Scientist: How does an antibody grip exposed strands where aromatic and small hydrophobic side chains lie among charged and polar ones? That is the problem at this site on a bacterial DNA-binding transcriptional regulator of the ArsR family.

The target is: MEARPSELDKVFKALADPGRRRLLDQLHQDNGQTLSALCEHMDMTRQAVTQHLQLLEDANLVAVVWQGREKLHYLNPVPLHEIHARWISKFERKRLGVLRDLKLKLEGDGDEKT

The starting antibody Fv is: VH: QVQLQESGPGLVKPSETLSLTCTVSGFSISSYYLHWVRQAPGKGLEWLGVIDYEGSTYYNTPFTSRLTISVDTSKNQFSLKLSSVTAADTAVYYCARLDDTYLGHWGQGTLVTVSS VL: EIVLTQSPDFQSVTPKEKVTITCRASQSVIKFLHWYQQKPDQSPKLLIKHASELQSGIPSRFSGSGSGTDFTLTINSLEAEDAATYYCQQAFNNQSTFGQGTKLEIK

Predicted structure:
Amino acid sequence: MEARPSELDKVFKALADPGRRRLLDQLHQDNGQTLSALCEHMDMTRQAVTQHLQLLEDANLVAVVWQGREKLHYLNPVPLHEIHARWISKFERKRLGVLRDLKLKLEGDGDEKT
Amino acid sequence: QVQLQESGPGLVKPSETLSLTCTVSGFSISSYYLHWVRQAPGKGLEWLGVIDYEGSTYYNTPFTSRLTISVDTSKNQFSLKLSSVTAADTAVYYCARLDDTYLGHWGQGTLVTVSS
Amino acid sequence: EIVLTQSPDFQSVTPKEKVTITCRASQSVIKFLHWYQQKPDQSPKLLIKHASELQSGIPSRFSGSGSGTDFTLTINSLEAEDAATYYCQQAFNNQSTFGQGTKLEIK
């Protein structure tokens, strides 16, 4: 049996770098930028930006479309929504279940029961 | 006067390599993304792949192992090779140029039949 | 990969009627969805670019709308010459896809 990184593992690894998070923030502010435009807003080399963008594309956090001789880079929030659904919502459902059970106990004393 | 014209053999035997050339005029191939698209008889359009001005290629996933797109800038031509063909590869093959974000210029298409 | 699903696959229509063709993308393509017309034995011809921009030389009875995932091509007063197959297309993520096509025939 061979273990491979899950799609979520790629997303977590891609998000673990401050430069890649800054690139996502830049695309959130001004979506649909060329590599050159992104480089103007970053304090890193063009080669470093290119490598970071490739990792973001591989994690499906950045989507690209061809335009003329260039590529436009777009933030894709879907993998972030999946993280929210798997971890944040999952943990909140358990906490909400505890609160609902407490509410039922407090309100259920006035009705048929046990 | 942007023009694209496909050329190549109209008949290819199964298991052999389908080879086509797109000759362009009115523009330099080093300035545009250049695409191949095909259409089996009675079927819809199927994108095959693209080559950029730096020679990087992107292929439709089912064709990754069989498809090669290349460019010859000195002849203003780009080419398609599809290996190990079967009858399912019988189609009209088009070359097209990306204008902005869309395929604005197309060749007339050439029918390639895969038959013994 | 982004799948484009057109509806309907086929429609037989009367001249002068309004025709609506839809294209649904499995992921957002923003406004970068394009419509092509293909007549028998011809190459595809661009009709609508960027969801709603009419290509030069295309009659004004054609229009497009939509953004994100849901797009519509409309022919407001069908003419006999509009009998053709229509395709939507996108080119995100180093891939391109076409819808399966919508064939229009004149009754």
């Amino acid at each position: 049996m061979e273990a491979r990184p899950s799609e979520l593992d790629k997303v977590f690894k891609a998000l673990a770098d401050p430069g890649r998070r800054r690139l996502l923030d830049q695309l959130h502010q001004d979506n649909g930028q060329t590599l050159s435009a992104l480089c103007e807003h970053m304090d890193m080399t063009r080669q470093a930006v290119t490598q970071h963008l490739q990792l973001l594309e591989d994690a499906n956090l950045v989507a690209v479309v061809w335009q003329g001789r260039e590529k436009l880079h777009y933030l894709n929030p879907v993998p972030l929504h999946e993280i929210h659904a798997r971890w944040i919502s999952k943990f909140e459902r358990k906490r909400l279940g505890v609160l609902r059970d407490l509410k039922l106990k407090l309100e259920g004393d006035g009705d048929e029961k046990t | 006067q942007v023009q694209l014209q496909e050329s190549g053999p109209g008949l290819v035997k199964p298991s052999e390599t389908l080879s086509l050339t797109c000759t362009v005029s009115g523009f330099s191939i080093s300035s545009y993304y250049l695409h191949w698209v095909r259409q089996a008889p009675g079927k819809g359009l199927e994108w095959l792949g693209v080559i950029d001005y730096e020679g990087s290629t992107y292929y439709n996933t089912p064709f990754t192992s069989r498809l090669t797109i290349s460019v010859d800038t000195s002849k203003n031509q780009f080419s398609l090779k599809l290996s190990s063909v079967t009858a399912a590869d019988t189609a009209v093959y088009y070359c097209a140029r990306l204008d902005d974000t869309y395929l604005g210029h197309w060749g007339q298409g050439t029918l390639v039949t895969v038959s013994s | 990969e982004i799948v484009l699903t057109q509806s309907p696959d086929f429609q037989s229509v009367t001249p002068k009627e309004k025709v609506t063709i839809t294209c649904r993308a499995s992921q957002s393509v923003i406004k970068f969805l394009h419509w092509y017309q293909q007549k028998p034995d011809q190459s595809p011809k661009l009709l609508i670019k960027h969801a709603s921009e009419l290509q030069s030389g295309i009659p004004s009875r054609f229009s497009g709308s939509g953004s994100g995932t849901d797009f519509t091509l409309t022919i407001n007063s069908l003419e006999a010459e509009d009998a053709a197959t229509y395709y939507c297309q996108q080119a995100f993520n180093n891939q391109s896809t076409f819808g399966q096509g919508t064939k229009l025939e004149i009754k």

Colleague: All structures and binding outcomes here are computational estimates, with no measurements behind them. Numbering runs sequentially along each chain. In the starting model, both antibody chains surround target W66, while the light chain also covers target A63, V64, V65 and Y74.

Scientist: What does heavy-chain S31G/L98I do?

Colleague: S31 grazes target R69, and L98 rests against target W66. Predicted affinity is much lower than for the starting design, our current parent. No reliable binding geometry emerges, and the pair alone cannot tell us which replacement is responsible.

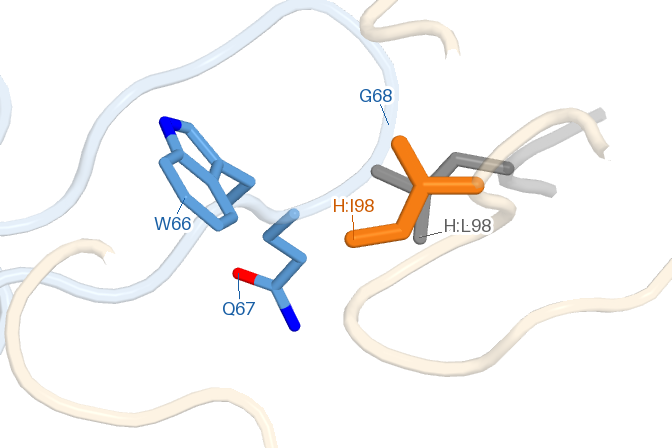
Heavy-chain L98I near target W66, Q67 and G68, with the old side chain gray, the new one orange and target residues blue. Dashes in these pictures mark polar contacts in a single prediction; a bond that most other predictions lack is treated as absent in the text.

Scientist: And heavy-chain L98V with light-chain N93L?

Colleague: L98 touches target W66, while N93 touches target A63 and hydrogen-bonds to the backbone of target V64. The variant has lower predicted affinity and an uncertain pose. Valine's shorter reach or the loss of asparagine's polar amide could contribute.

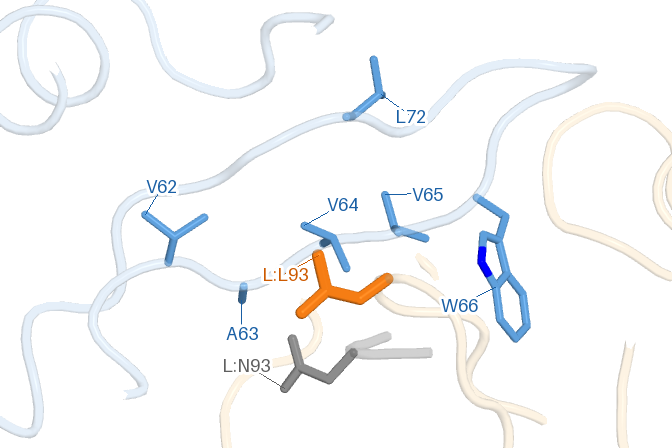
Light-chain N93L, overlaid on the parent's pose beside target A63 and V64.

Scientist: What about heavy-chain T101S with light-chain N94F?

Colleague: T101 lies against target Q67, and N94 hydrogen-bonds to target W66 and K71. Predicted affinity comes out far lower, with no dependable pose. A phenyl ring cannot make those hydrogen bonds, though losing threonine's methyl group may also matter.

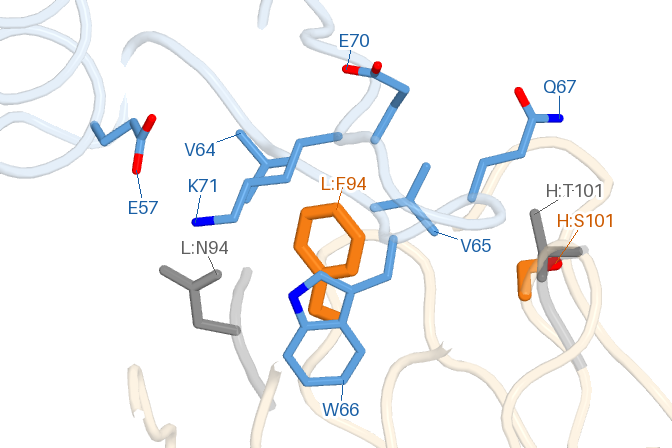
Light-chain N94F and heavy-chain T101S, overlaid on the parent's pose near target W66, Q67 and K71.

Scientist: How does heavy-chain L98I fare alone?

Colleague: With only this neighbor of target W66 replaced, predicted affinity is far lower, so the earlier loss does not require S31G. The new contacts are unresolved. Since the two side chains are isomers, the position of the branch probably matters here.

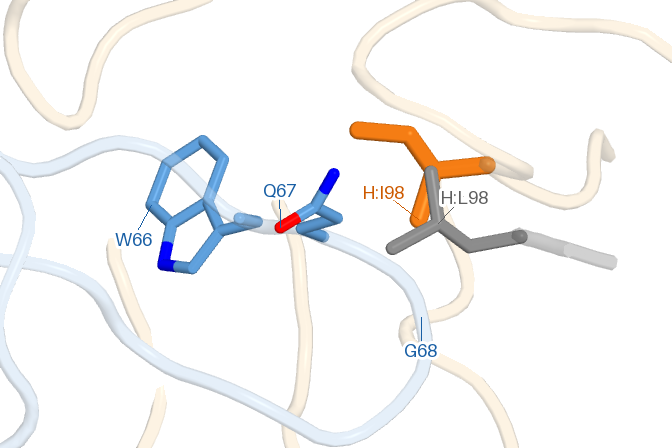
Heavy-chain L98I beside target W66, Q67 and G68.

Scientist: Suppose heavy-chain Y33H accompanies light-chain N94F?

Colleague: Y33 spans target W66, G68 and R69, and N94 bonds to target W66 and K71. Predicted affinity is again much lower, and the placement is uncertain. Both variants containing N94F fare poorly, which casts suspicion on it, but neither isolates it.

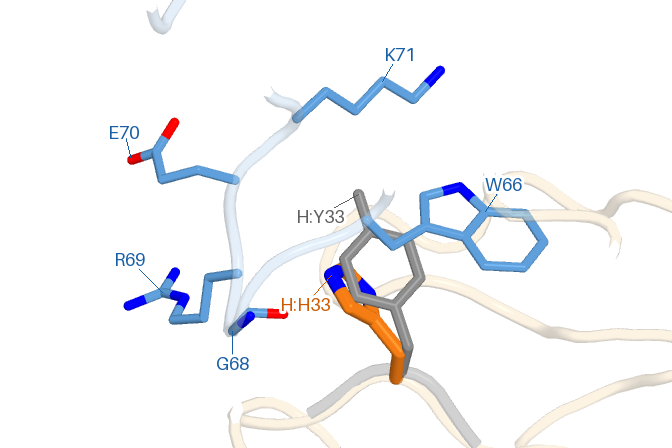
Heavy-chain Y33H, superimposed on the parent's pose near target W66, G68 and R69.

Scientist: What happens with heavy-chain V50Y and light-chain F92L?

Colleague: V50 meets target W66, and F92 covers target A63, V64 and V65. The pair gives far lower predicted affinity and no trustworthy pose. Tyrosine might crowd its neighbors, or leucine might cover the strand less well.

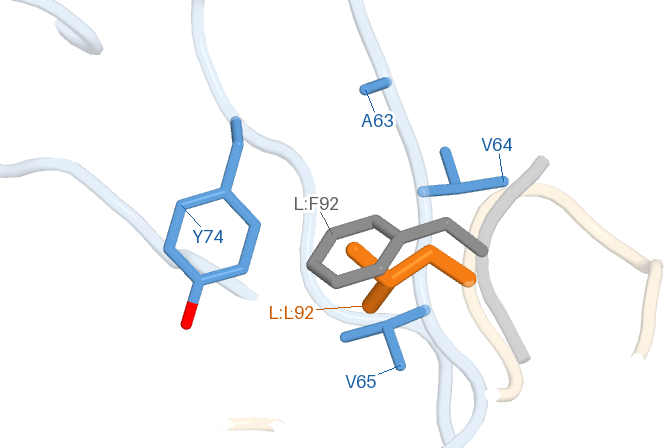
Light-chain F92L, overlaid on the parent's pose along target A63, V64 and V65.

Scientist: And heavy-chain Y33N/V50Y?

Colleague: Both old residues touch target W66, with Y33 also reaching target G68 and R69. Predicted affinity is higher, making this the new parent. N33 and Y50 both lie against W66, and Y50 hydrogen-bonds to it. Heavy-chain D52 and Y53 now meet that tryptophan, while heavy-chain H35, W47 and Y58 lose their packing against it. Shrinking one side chain while enlarging another seems to rebuild the pocket.

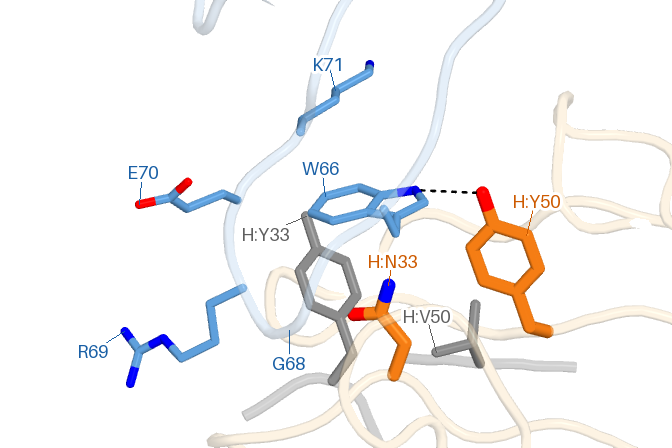
Heavy-chain Y33N/V50Y around target W66, G68 and R69.

Scientist: What if heavy-chain N33Y restores the original tyrosine?

Colleague: N33 touches target W66 in the parent. Reverting it leaves predicted affinity much lower, without a reliable pose. With Y50 present, asparagine is clearly preferred, perhaps because two tyrosines compete for space. Such crowding could also explain the result for V50Y with light-chain F92L.

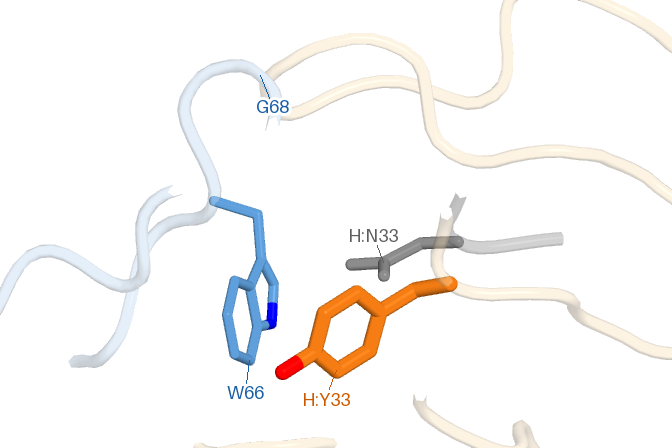
Heavy-chain N33Y beside target W66 and G68.

Scientist: What does light-chain N94R do?

Colleague: In this parent, N94 only brushes target E57, V64 and W66. Arginine gives higher predicted affinity and is carried forward. It forms a salt bridge with E57 and rests against V64. Reaching that carboxylate probably outweighs both the nearby positive charge of target K71 and a lost contact between light-chain F92 and target V65.

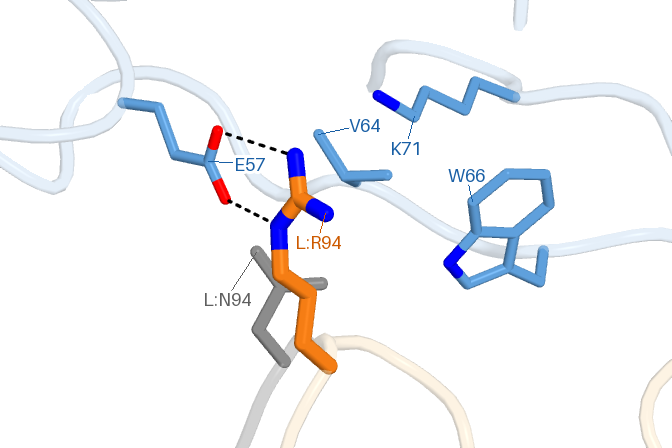
Light-chain N94R among target E57, V64, W66 and K71.

Scientist: And next door, light-chain N93F?

Colleague: N93 now has only a glancing contact with target V64. Predicted affinity is lower with phenylalanine. Yet the ring meets target A63 and N76, light-chain Q27 hydrogen-bonds to target N60, and light-chain F92 regains target V65. These added contacts do not explain the loss.

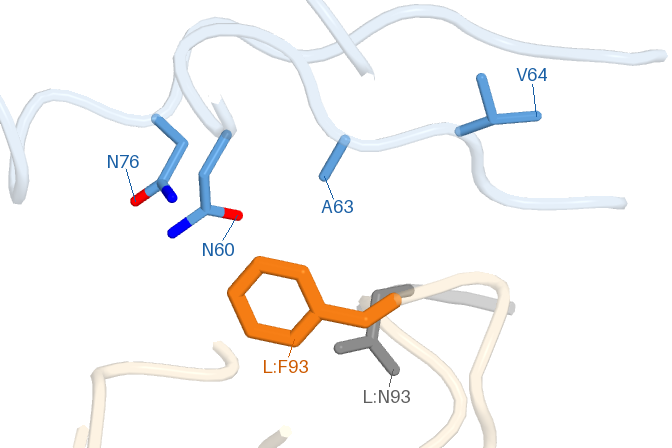
Light-chain N93F near target A63, V64 and N76.

Scientist: How about light-chain F92V?

Colleague: F92 now sits against target A63, Y74 and N76. With valine, predicted affinity is far lower. V92 touches target V65 instead, light-chain I30 loses target Y74, and light-chain R94 loses target V64. New contacts elsewhere, including light-chain S28 with target N76, do not compensate. Valine is probably too short to span the patch.

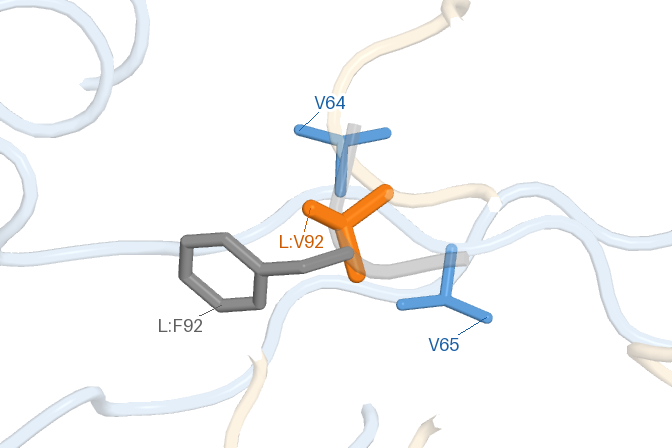
Light-chain F92V near target V64 and V65, with the parent overlaid on the variant's pose.

Scientist: And light-chain F92M?

Colleague: This replaces the same ring over target A63, Y74 and N76. Here too, predicted affinity is much lower, and the contacts cannot be assigned. A long, flexible hydrophobic chain apparently cannot stand in for the flat aromatic face.

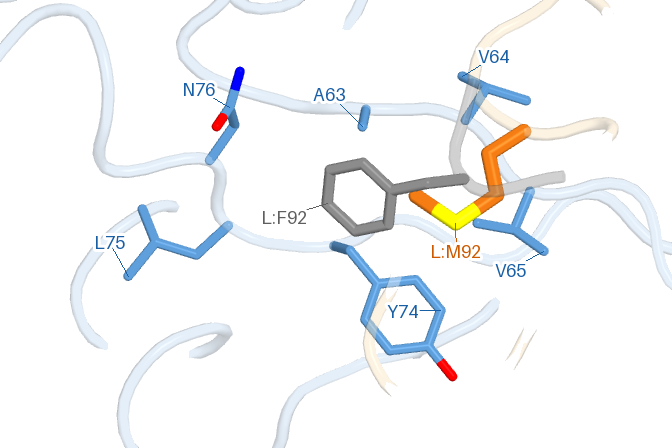
Light-chain F92M, superimposed on the parent's pose near target A63, Y74 and N76.

Scientist: What comes of light-chain S96W?

Colleague: S96 has no persistent contact with the target. Predicted affinity is higher, and this variant becomes the parent. W96 makes no lasting target contact either, but light-chain R94 now also leans on target W66. The bulky ring may support the loop from within the antibody, although that is an inference.

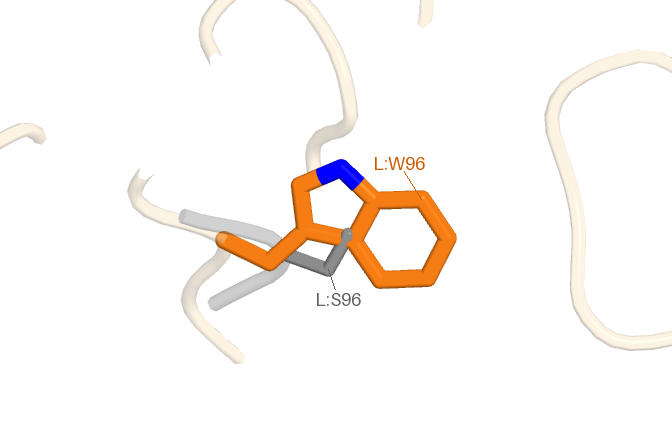
Light-chain S96W, with no target residue near enough to draw.

Scientist: What about heavy-chain Y50L with light-chain Q27N?

Colleague: Y50 touches and hydrogen-bonds to target W66, while Q27 bonds to target N76 and touches target V78. The combination has lower predicted affinity. Both new residues keep their packing partners but lose the hydrogen bonds, and heavy-chain Y58 takes over from Y53 against W66. Either missing bond could contribute.

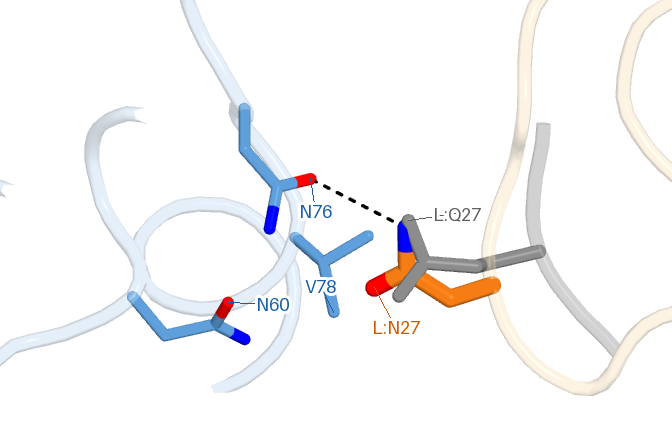
Light-chain Q27N near target N60, N76 and V78.

Scientist: And heavy-chain Y50G with light-chain F92I?

Colleague: Y50 holds target W66, and F92 covers target A63, Y74 and N76. Predicted affinity ends up far lower. Glycine makes no stable target contact, and isoleucine retains only A63. Removing both rings probably loosens two parts of the interface at once.

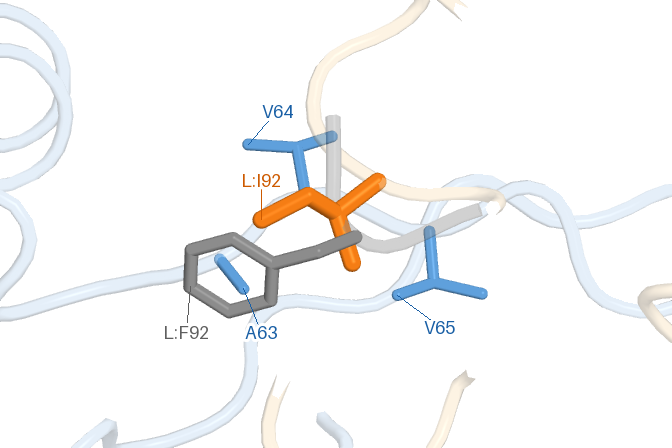
Light-chain F92I near target A63, V64 and V65, with the parent overlaid on the variant's pose.

Scientist: How does heavy-chain Y53V fare with light-chain F92W?

Colleague: Y53 lies against target W66 and R69, and F92 against target A63, Y74 and N76. This pair has much lower predicted affinity. V53 loses R69, while W92 keeps its partners and adds target V65. However, light-chain Q27, I30 and R94 each lose a contact. The larger ring may displace its neighbors, but its effect cannot be separated from that of Y53V.

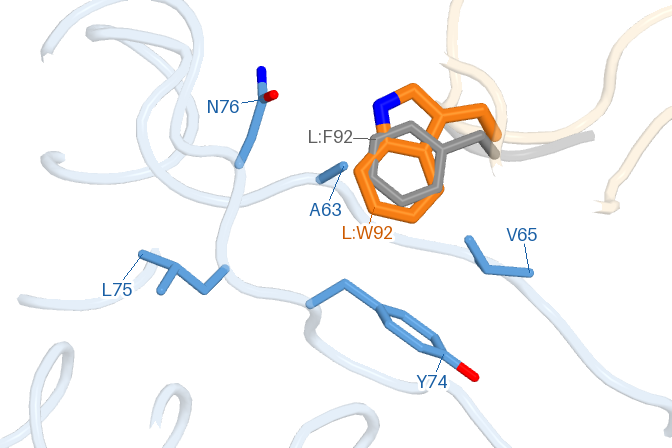
Light-chain F92W among target A63, V65, Y74 and N76.

Scientist: What happens with heavy-chain D52N and light-chain F32K?

Colleague: D52 borders target W66, and F32 covers target V65 and Y74. Predicted affinity is far lower, with no convincing pose. Putting lysine's charge on a hydrophobic patch is a plausible cost, though neutralizing D52 may matter too.

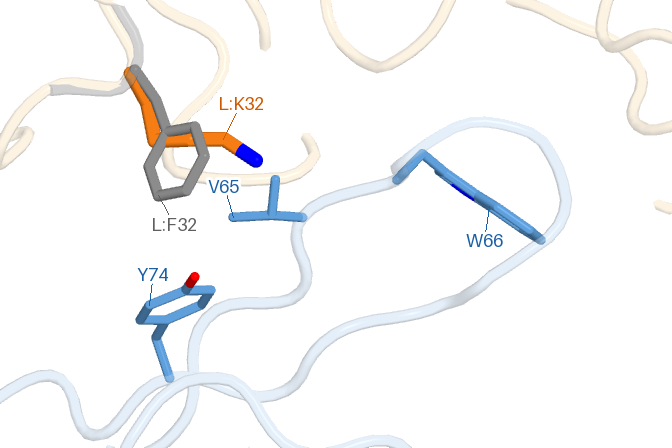
Light-chain F32K, overlaid on the parent's pose near target V65, W66 and Y74.

Scientist: And heavy-chain S31T with light-chain I30M?

Colleague: S31 skims target R69, and I30 rests on target Y74. Predicted affinity is essentially unchanged, so the parent stays. Both replacements preserve those contacts, although light-chain R94 loses target W66. Similar chemistry seems sufficient at these positions.

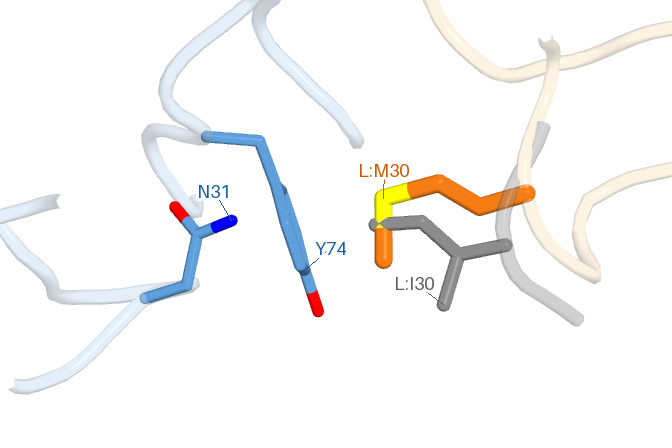
Light-chain I30M near target N31 and Y74.

Scientist: Which design ranks best overall?

Colleague: The one with heavy-chain Y33N/V50Y and light-chain N94R/S96W. Its predicted affinity is much higher than the starting design's, and its interface is modelled with confidence.

Its sequence is: VH: QVQLQESGPGLVKPSETLSLTCTVSGFSISSYNLHWVRQAPGKGLEWLGYIDYEGSTYYNTPFTSRLTISVDTSKNQFSLKLSSVTAADTAVYYCARLDDTYLGHWGQGTLVTVSS VL: EIVLTQSPDFQSVTPKEKVTITCRASQSVIKFLHWYQQKPDQSPKLLIKHASELQSGIPSRFSGSGSGTDFTLTINSLEAEDAATYYCQQAFNRQWTFGQGTKLEIK

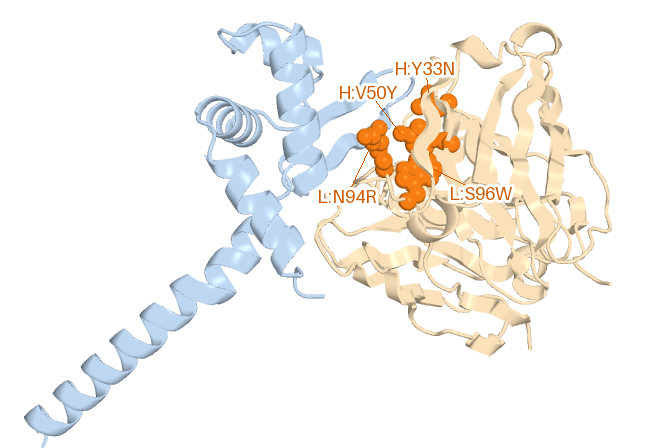
The whole final complex, with the target pale blue, the binder pale orange and side chains that differ from the start as orange spheres.

Scientist: So what does this target want from a binder?

Colleague: The predictions favor a fitted pocket for target W66, with heavy-chain Y50 supplying a ring and a hydrogen bond, a compact N33 beside it, and D52 and Y53 completing the wall. Heavy-chain D100 hydrogen-bonds to neighboring target Q67 and G68.

On the light chain, they favor phenylalanine at 92 over target A63, Y74 and N76, arginine at 94 reaching target E57, and tryptophan at 96, apparently as indirect support. The best model also has hydrophobic side chains at 30 and 32 against target Y74, and Q27 bonding to target N76.

They argue against tyrosines at both heavy-chain 33 and 50, valine or methionine at light-chain 92, and phenylalanine at light-chain 93. Less directly, the paired replacements caution against removing the heavy-chain Y50 ring or putting a charge at light-chain 32.